Reshaping an antibody against RaiA

An arginine juts from a loop of the target, the ribosome-associated translation inhibitor RaiA from Actinomycetota, beside a sheet that mixes acidic, polar and greasy side chains. The binder is an antibody Fv with a heavy chain (HC) and a light chain (LC), numbered sequentially along each chain. Every structure and binding outcome here is computed from predicted complexes, not measured.

Target sequence: MNVQVTMRYGHVNDAVRSYVERKFTRLGRRLADGTLVEVVLDREHNPKIPDDHVVEAEVHVKGPNVIAREAAPTYEAAVDLVVDKLERQIDRARDKANDRRRRAQGLKSIPVADEAPSGPGVAEEPAA

Starting design: VH: QVQLQQSGADLVRPGASVKLSCTASGFDFPNNDMHWVKQRPEQGLEWIGRINPENGYTKYAPKFQDKATLTADTSSNTAYLQLSSLTSEDTAVYYCGRGMPSGSWGQGTTLTVSS VL: DIVMTQSQKLMSTSVGDRVSITCKASQIVNNLVAWYQQKPGQSPKPLIYLANYRNTGVPDRFTGSGSGTDFTLTINNVQSDDLADYFCLQYRLYPFTFGAGTKLELK

Folding the sequences together gives this model.
Amino acid sequence: MNVQVTMRYGHVNDAVRSYVERKFTRLGRRLADGTLVEVVLDREHNPKIPDDHVVEAEVHVKGPNVIAREAAPTYEAAVDLVVDKLERQIDRARDKANDRRRRAQGLKSIPVADEAPSGPGVAEEPAA
Amino acid sequence: QVQLQQSGADLVRPGASVKLSCTASGFDFPNNDMHWVKQRPEQGLEWIGRINPENGYTKYAPKFQDKATLTADTSSNTAYLQLSSLTSEDTAVYYCGRGMPSGSWGQGTTLTVSS
Amino acid sequence: DIVMTQSQKLMSTSVGDRVSITCKASQIVNNLVAWYQQKPGQSPKPLIYLANYRNTGVPDRFTGSGSGTDFTLTINNVQSDDLADYFCLQYRLYPFTFGAGTKLELK
């Protein structure tokens, strides 16, 4: 997993960078080795918006990239929400690709051992 | 599969308003911010703003704050750019884009403001 | 607003050449710079993001480099299909801003 972390305003402190890298390592179990994830940290300056720590992430996969944006009272909380959102999108895309591949080839599904990686292009070959 | 289909060319009079559309398919529209860009030969590319279709939050470039209004309709997977109090300076091609900088762009809508 | 300066408005080249297009930011933008290709009558096509990562489907003869304020798009072994306008974008600080563009043409 190649995680690129940048802060829009200011600099990323080491504790936040480490948290992002750890949480996206978990996501990387669903993805091909060396998959790039772009993570941008931001602050909402509108005082009417209490969840002012913003995390945007883009996972660069084969096919359309997977994107999520969340806001929370802390960066760590926003990262957790973003990772959950990305996991659901990756799992959905993988399941759709496998169903298409099985129908196109007439193959029965081969059970995949329940491991951390389950995203597109990881444990299974996606259909075209 | 990713497609951004923009509304057709439009010819409008000064002082009017116009609403340009951008209909998305092939990706999860509510989870993807949509961006709008203005292009003129002499002034190049100008970022207008972005919208989060899930919750409607917007960010605008200051020069477009009083000119442009971004909206999105998740039931039709469509983003909108409304331009008000049109002048000749608003004559341009307008693009929508998914998830700037790496996302694809629509084909553009040519707007002509003519007296 | 951050000004993105592309000092060369027009560059003439030949097929097979190596070309470098520069872009300078008026403030530090870290690595949040992208490059776009635009051909006549077409919308901009994303080429590079994060200063040096190629977008999907972009040939490896396109390379991006730089950080902070000075950025370069290099095209090795120029092909006739590469003749286009090229724009840089900074997407670190609002408002996001584009360079004025560099047109690449055949000698």

That arginine is target R8, and LC CDR3 gathers around it. The rest of the LC reaches across the sheet, while the HC extends to target I67, K85 and R92. Each variant makes one swap in the baseline, the best design so far.

LC Y94, in CDR3, rests against target R8 and Y9, and its backbone hydrogen bonds to Y9. Which way does affinity move with Y to N at position 94?

Prediction: Sharply downward. The model cannot place the variant with confidence, so there are no new contacts to read. Asparagine probably offers too little surface to replace the ring.

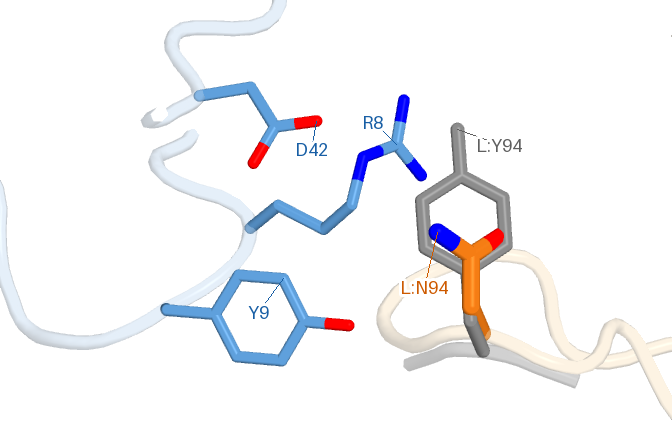
Y to N at LC 94, overlaid on the earlier design's pose near target R8, Y9 and D42, with the old side chain gray, the new one orange and the target blue. Only one of the repeated predictions is pictured each time, with dashes for its possible hydrogen bonds; the text goes by what most predictions agree on, which may be fewer bonds.

LC F96, in the same loop, also lies against target R8. What would you expect from F to L at position 96?

Prediction: Expect much weaker binding. Again, no reliable pose emerges. Leucine is still greasy, which suggests that the flat aromatic face matters, as it often does beside arginine.

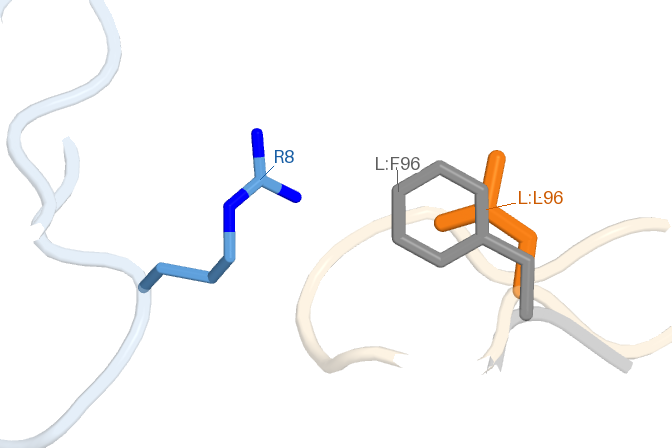
F to L at LC 96, with target R8.

LC L32, in CDR1, touches target T6 on the sheet. Does L to Y at position 32 make a weaker binder, or not?

Prediction: Yes, a far weaker one. The docking is too uncertain to interpret, though tyrosine may simply be too large here.

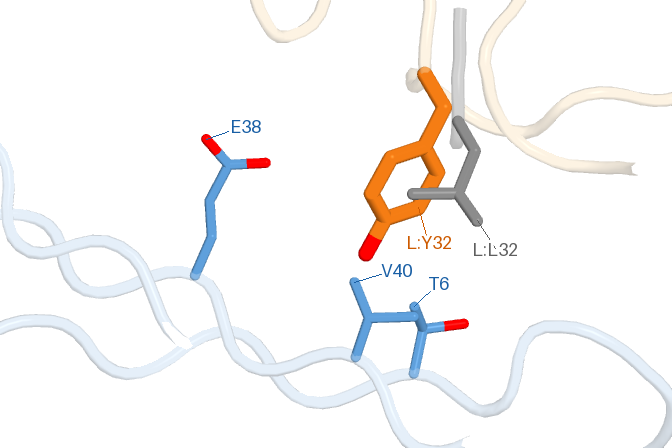
L to Y at LC 32, with target T6, E38 and V40.

HC P101, in CDR3, has no lasting contact with the target. How does a variant with P to S at position 101 compare with the baseline?

Prediction: It binds more tightly. The serine hydrogen bonds to target E38 and E58. Nearby, HC S102 gains a hydrogen bond to target N65 and LC Y91 settles against target E38, although LC Y94 stops packing on target Y9. Proline cannot donate hydrogen bonds, so serine plausibly gives these acids a missing partner. This variant becomes the baseline.

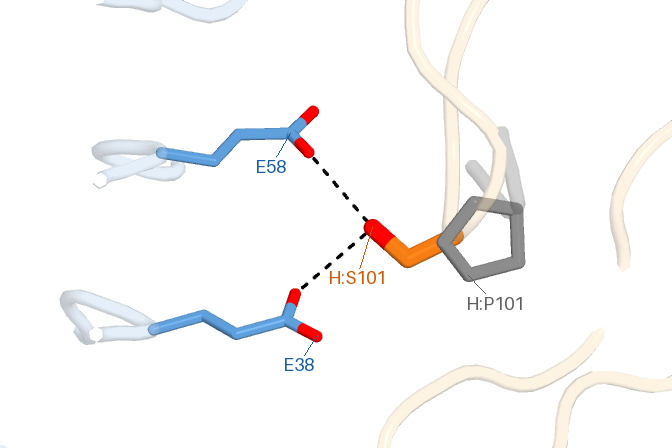
P to S at HC 101, with target E38 and E58.

Back at LC L32, which leans on target T6, how does L to E at position 32 alter the interaction?

Prediction: It is greatly diminished. Glutamate only grazes T6. LC N31 loses its hydrogen bond to that threonine, HC R98 leaves target I67, and the salt bridge from HC D28 to target R92 breaks. A negative charge is probably unwelcome so near target E38.

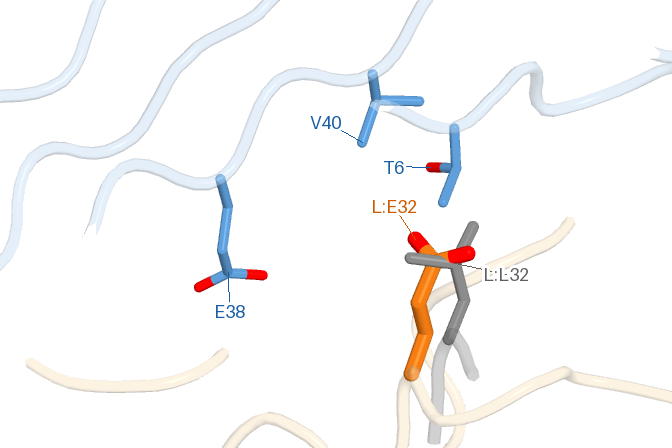
E in place of L at LC 32, with target T6, E38 and V40.

With leucine still at LC 32 against target T6, which way does L to F at position 32 move affinity?

Prediction: Downward. The ring touches target T6 and V40, and LC N30, N31 and L50 find new contacts on the sheet. But LC N31 lets go of T6, and LC R92 loses packing and a hydrogen bond with target R8. The extra bulk seems to unsettle the neighboring loops.

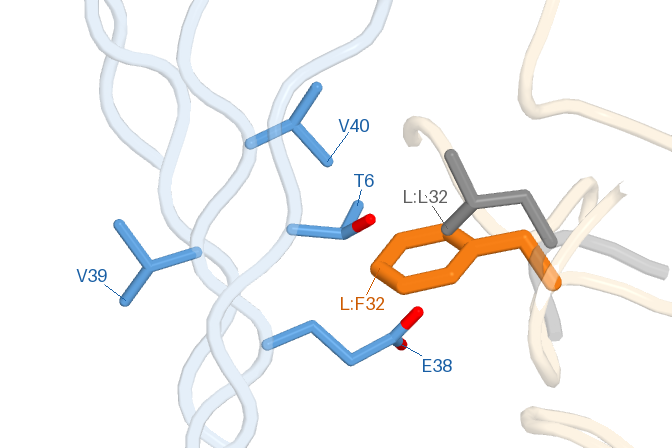
L to F at LC 32, with target T6, E38, V39 and V40.

LC L50, in CDR2, sits against target Q4 and E38. What would you expect from L to R at position 50?

Prediction: Expect much weaker binding. Arginine keeps that packing, hydrogen bonds to Q4 and forms a salt bridge with E38. However, HC S101 loses its bond to E38, and HC D28 and R98 slip off target Q89 and I67. The arginine may be competing for a glutamate that is already well paired.

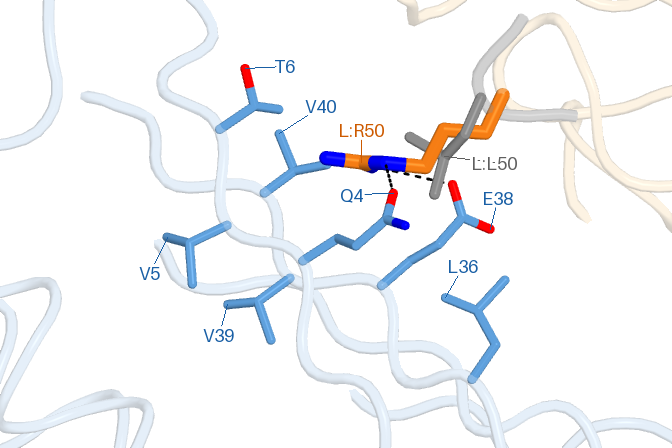
L to R at LC 50, with target Q4, T6, L36, E38 and their neighbors.

In the current baseline, with HC S101, LC Y94 lies against target R8. Does Y to N at position 94 weaken this version of the binder, or not?

Prediction: Yes, it is weaker. Asparagine keeps no consistent hold on the target. LC N30 gains a hydrogen bond to the backbone of target M7, while HC Y57 leaves target I49. The drop is milder than before, perhaps because HC S101 helps anchor the complex.

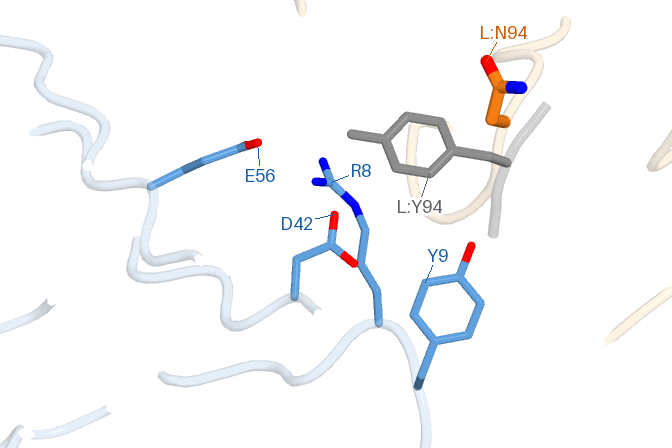
Y to N at LC 94, with target R8, Y9, D42 and E56.

Starting again from LC Y94 against target R8, how does Y to L at position 94 compare with the baseline?

Prediction: It binds more weakly. Leucine finds no stable contact and the pose shifts. HC K59 gains a salt bridge to target E44, while LC Y91 loses its packing on target E38. With both polar and greasy replacements falling short, the ring looks like the useful feature.

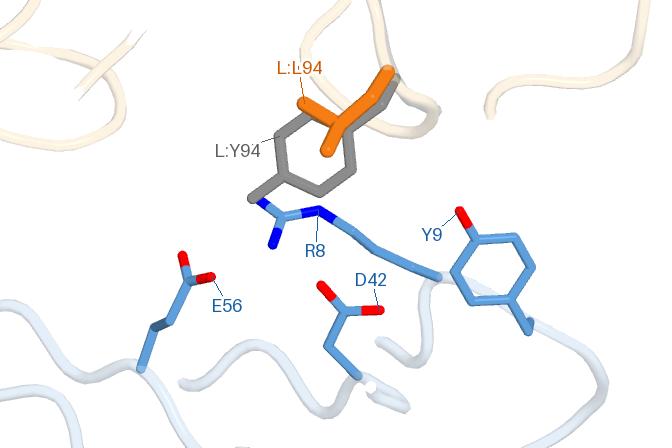
Y to L at LC 94, with target R8, Y9, D42 and E56.

HC R98, at the base of CDR3, rests on target I67 and hydrogen bonds to the backbone of target N65. How does R to Y at position 98 alter the interaction?

Prediction: It leaves the strength about the same. Tyrosine only brushes target P64, N65 and I67. Gains, including HC F27 against P64 and HC Y57 bonding to target R69, appear to offset losses, including the salt bridge from HC D33 to R69. The baseline keeps its arginine.

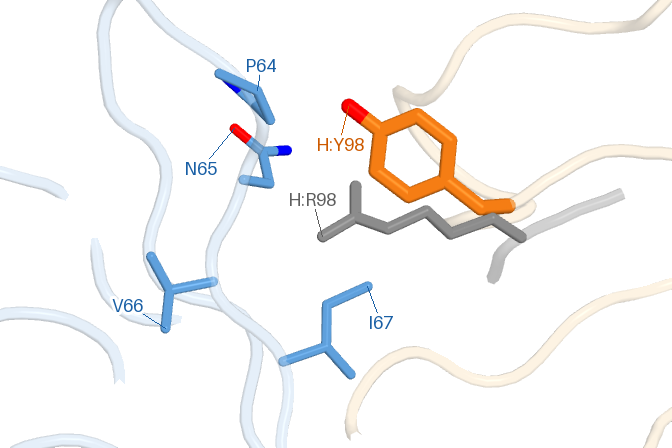
R to Y at HC 98, with target P64, N65, V66 and I67.

LC Y53, in CDR2, hydrogen bonds to target N2 and covers target Q4 and L36. Which way does affinity move with Y to L at position 53?

Prediction: Downward. Leucine keeps only the L36 contact. Tyrosine probably suits this mixed patch because its ring meets the greasy part while its hydroxyl reaches a polar partner.

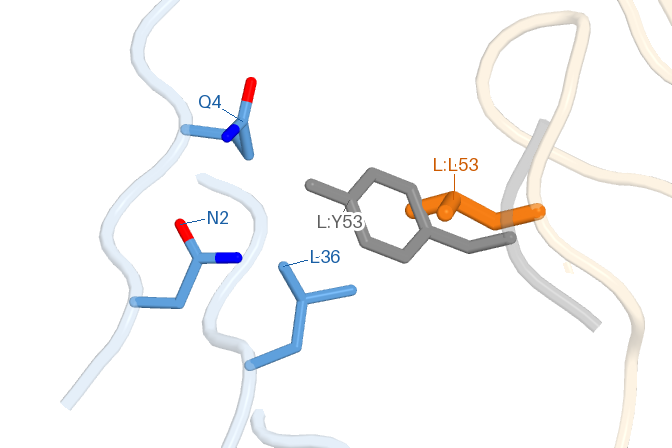
Y to L at LC 53, with target N2, Q4 and L36.

LC Y49, a framework residue, lies against target L36 and H60 and hydrogen bonds to H60. What would you expect from Y to R at position 49?

Prediction: Expect much weaker binding. Arginine keeps its hold on H60 but leaves L36. LC N31 also loses its bond to target T6, and LC Y91 its packing on target E38. A flexible, charged side chain is likely a poor cover for that leucine.

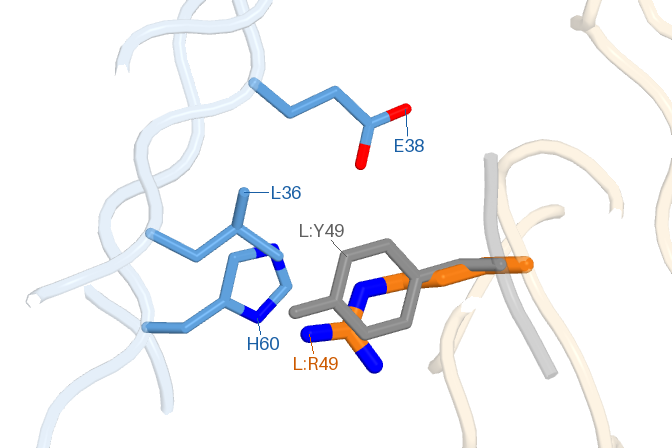
Y to R at LC 49, with target L36, E38 and H60.

LC L32 still meets target T6. With HC S101 now present, does L to Y at position 32 make a weaker binder, or not?

Prediction: Yes, far weaker. Tyrosine touches T6, but LC N31 and R92 lose hydrogen bonds to T6 and the target R8 backbone, and LC Y91 stops packing on target E38. As with phenylalanine, crowding is a plausible cause.

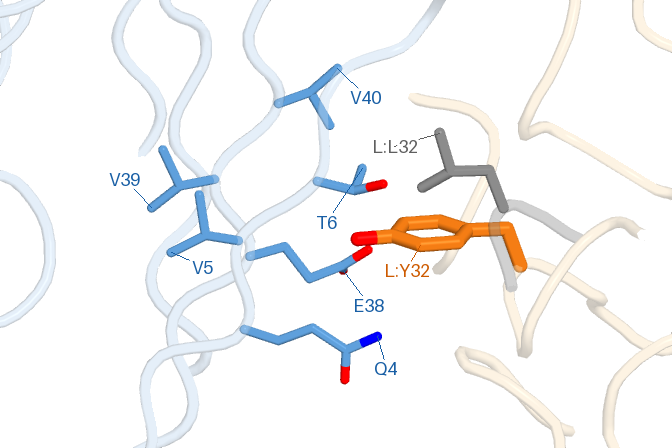
L to Y at LC 32, with target Q4, V5, T6, E38, V39 and V40.

At the same contact between LC L32 and target T6, how does L to V at position 32 compare with the baseline?

Prediction: It binds more tightly. Valine still touches T6, yet LC N31 loses its bond there, and LC Y91 and R92 lose packing on target E38 and R8. The contacts do not explain the gain, but the series suggests that a compact, nonpolar side chain fits best. Valine joins HC S101 in the baseline.

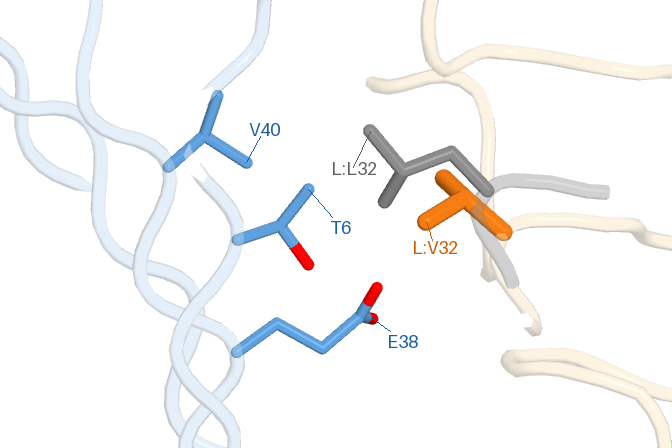
L to V at LC 32, with target T6, E38 and V40.

HC G99, in CDR3, makes no regular contact with the target. How does G to S at position 99 alter the interaction?

Prediction: It is enhanced. The serine hydrogen bonds to target E58, apparently adding a partner for the acid with little extra bulk. This swap is carried forward too.

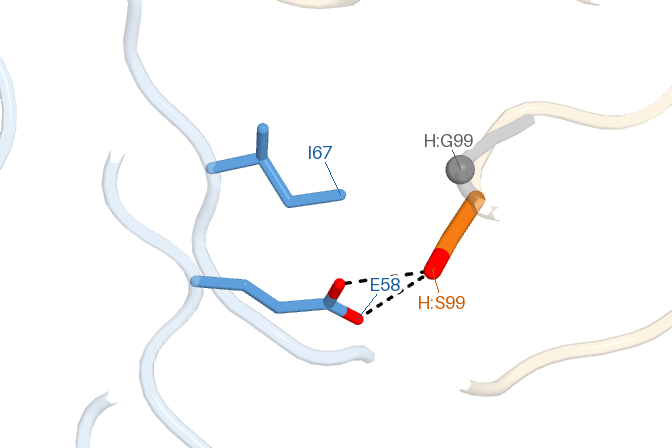
G to S at HC 99, with target E58 and I67.

HC S101 hydrogen bonds to target E38 and E58. Which way does affinity move with S to Y at position 101?

Prediction: Sharply downward. Tyrosine presses against both glutamates but bonds only to E58. Its hydroxyl sits much farther from the backbone, so it probably cannot bridge the acids as serine does.

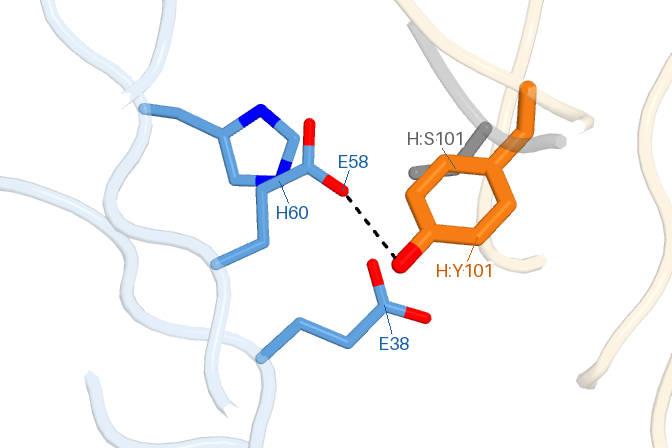
S to Y at HC 101, with target E38, E58 and H60.

The best design overall carries G to S at HC 99, P to S at HC 101 and L to V at LC 32. It has a confidently modelled interface and is predicted to bind far better than the starting design.

Final design: VH: QVQLQQSGADLVRPGASVKLSCTASGFDFPNNDMHWVKQRPEQGLEWIGRINPENGYTKYAPKFQDKATLTADTSSNTAYLQLSSLTSEDTAVYYCGRSMSSGSWGQGTTLTVSS VL: DIVMTQSQKLMSTSVGDRVSITCKASQIVNNVVAWYQQKPGQSPKPLIYLANYRNTGVPDRFTGSGSGTDFTLTINNVQSDDLADYFCLQYRLYPFTFGAGTKLELK

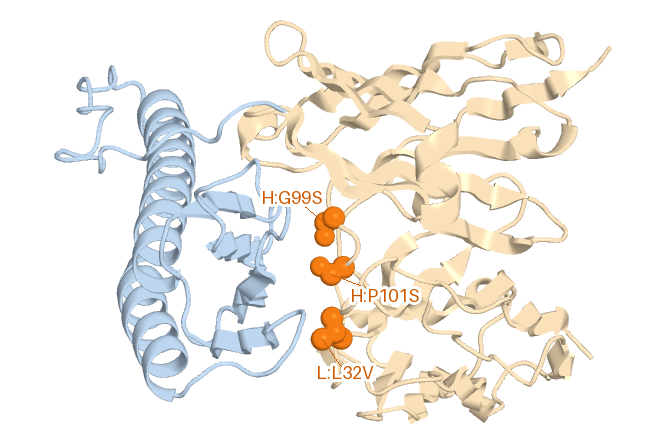
The final complex, with the target pale blue, the binder pale orange and the changed side chains as orange spheres.

So what does RaiA want? The predictions favor aromatic rings at LC 94 and 96 against target R8, and tyrosines at LC 49 and 53, where target L36 lies among polar neighbors. They favor small hydrogen bond donors at HC 99 and 101 for target E58 and E38, a compact valine at LC 32 against target T6, and leucine over arginine at LC 50. HC 98 tolerates arginine or tyrosine. The HC salt bridges to target E56, R69, K85 and R92 are present in the final model, but no swap tests them directly.

The predictions disfavor giving up those LC rings, adding bulk at LC 32 or HC 101, and putting glutamate at LC 32 or arginine at LC 49 or 50. Around the target's acidic patch, they favor small neutral partners over the arginine salt bridge tried here.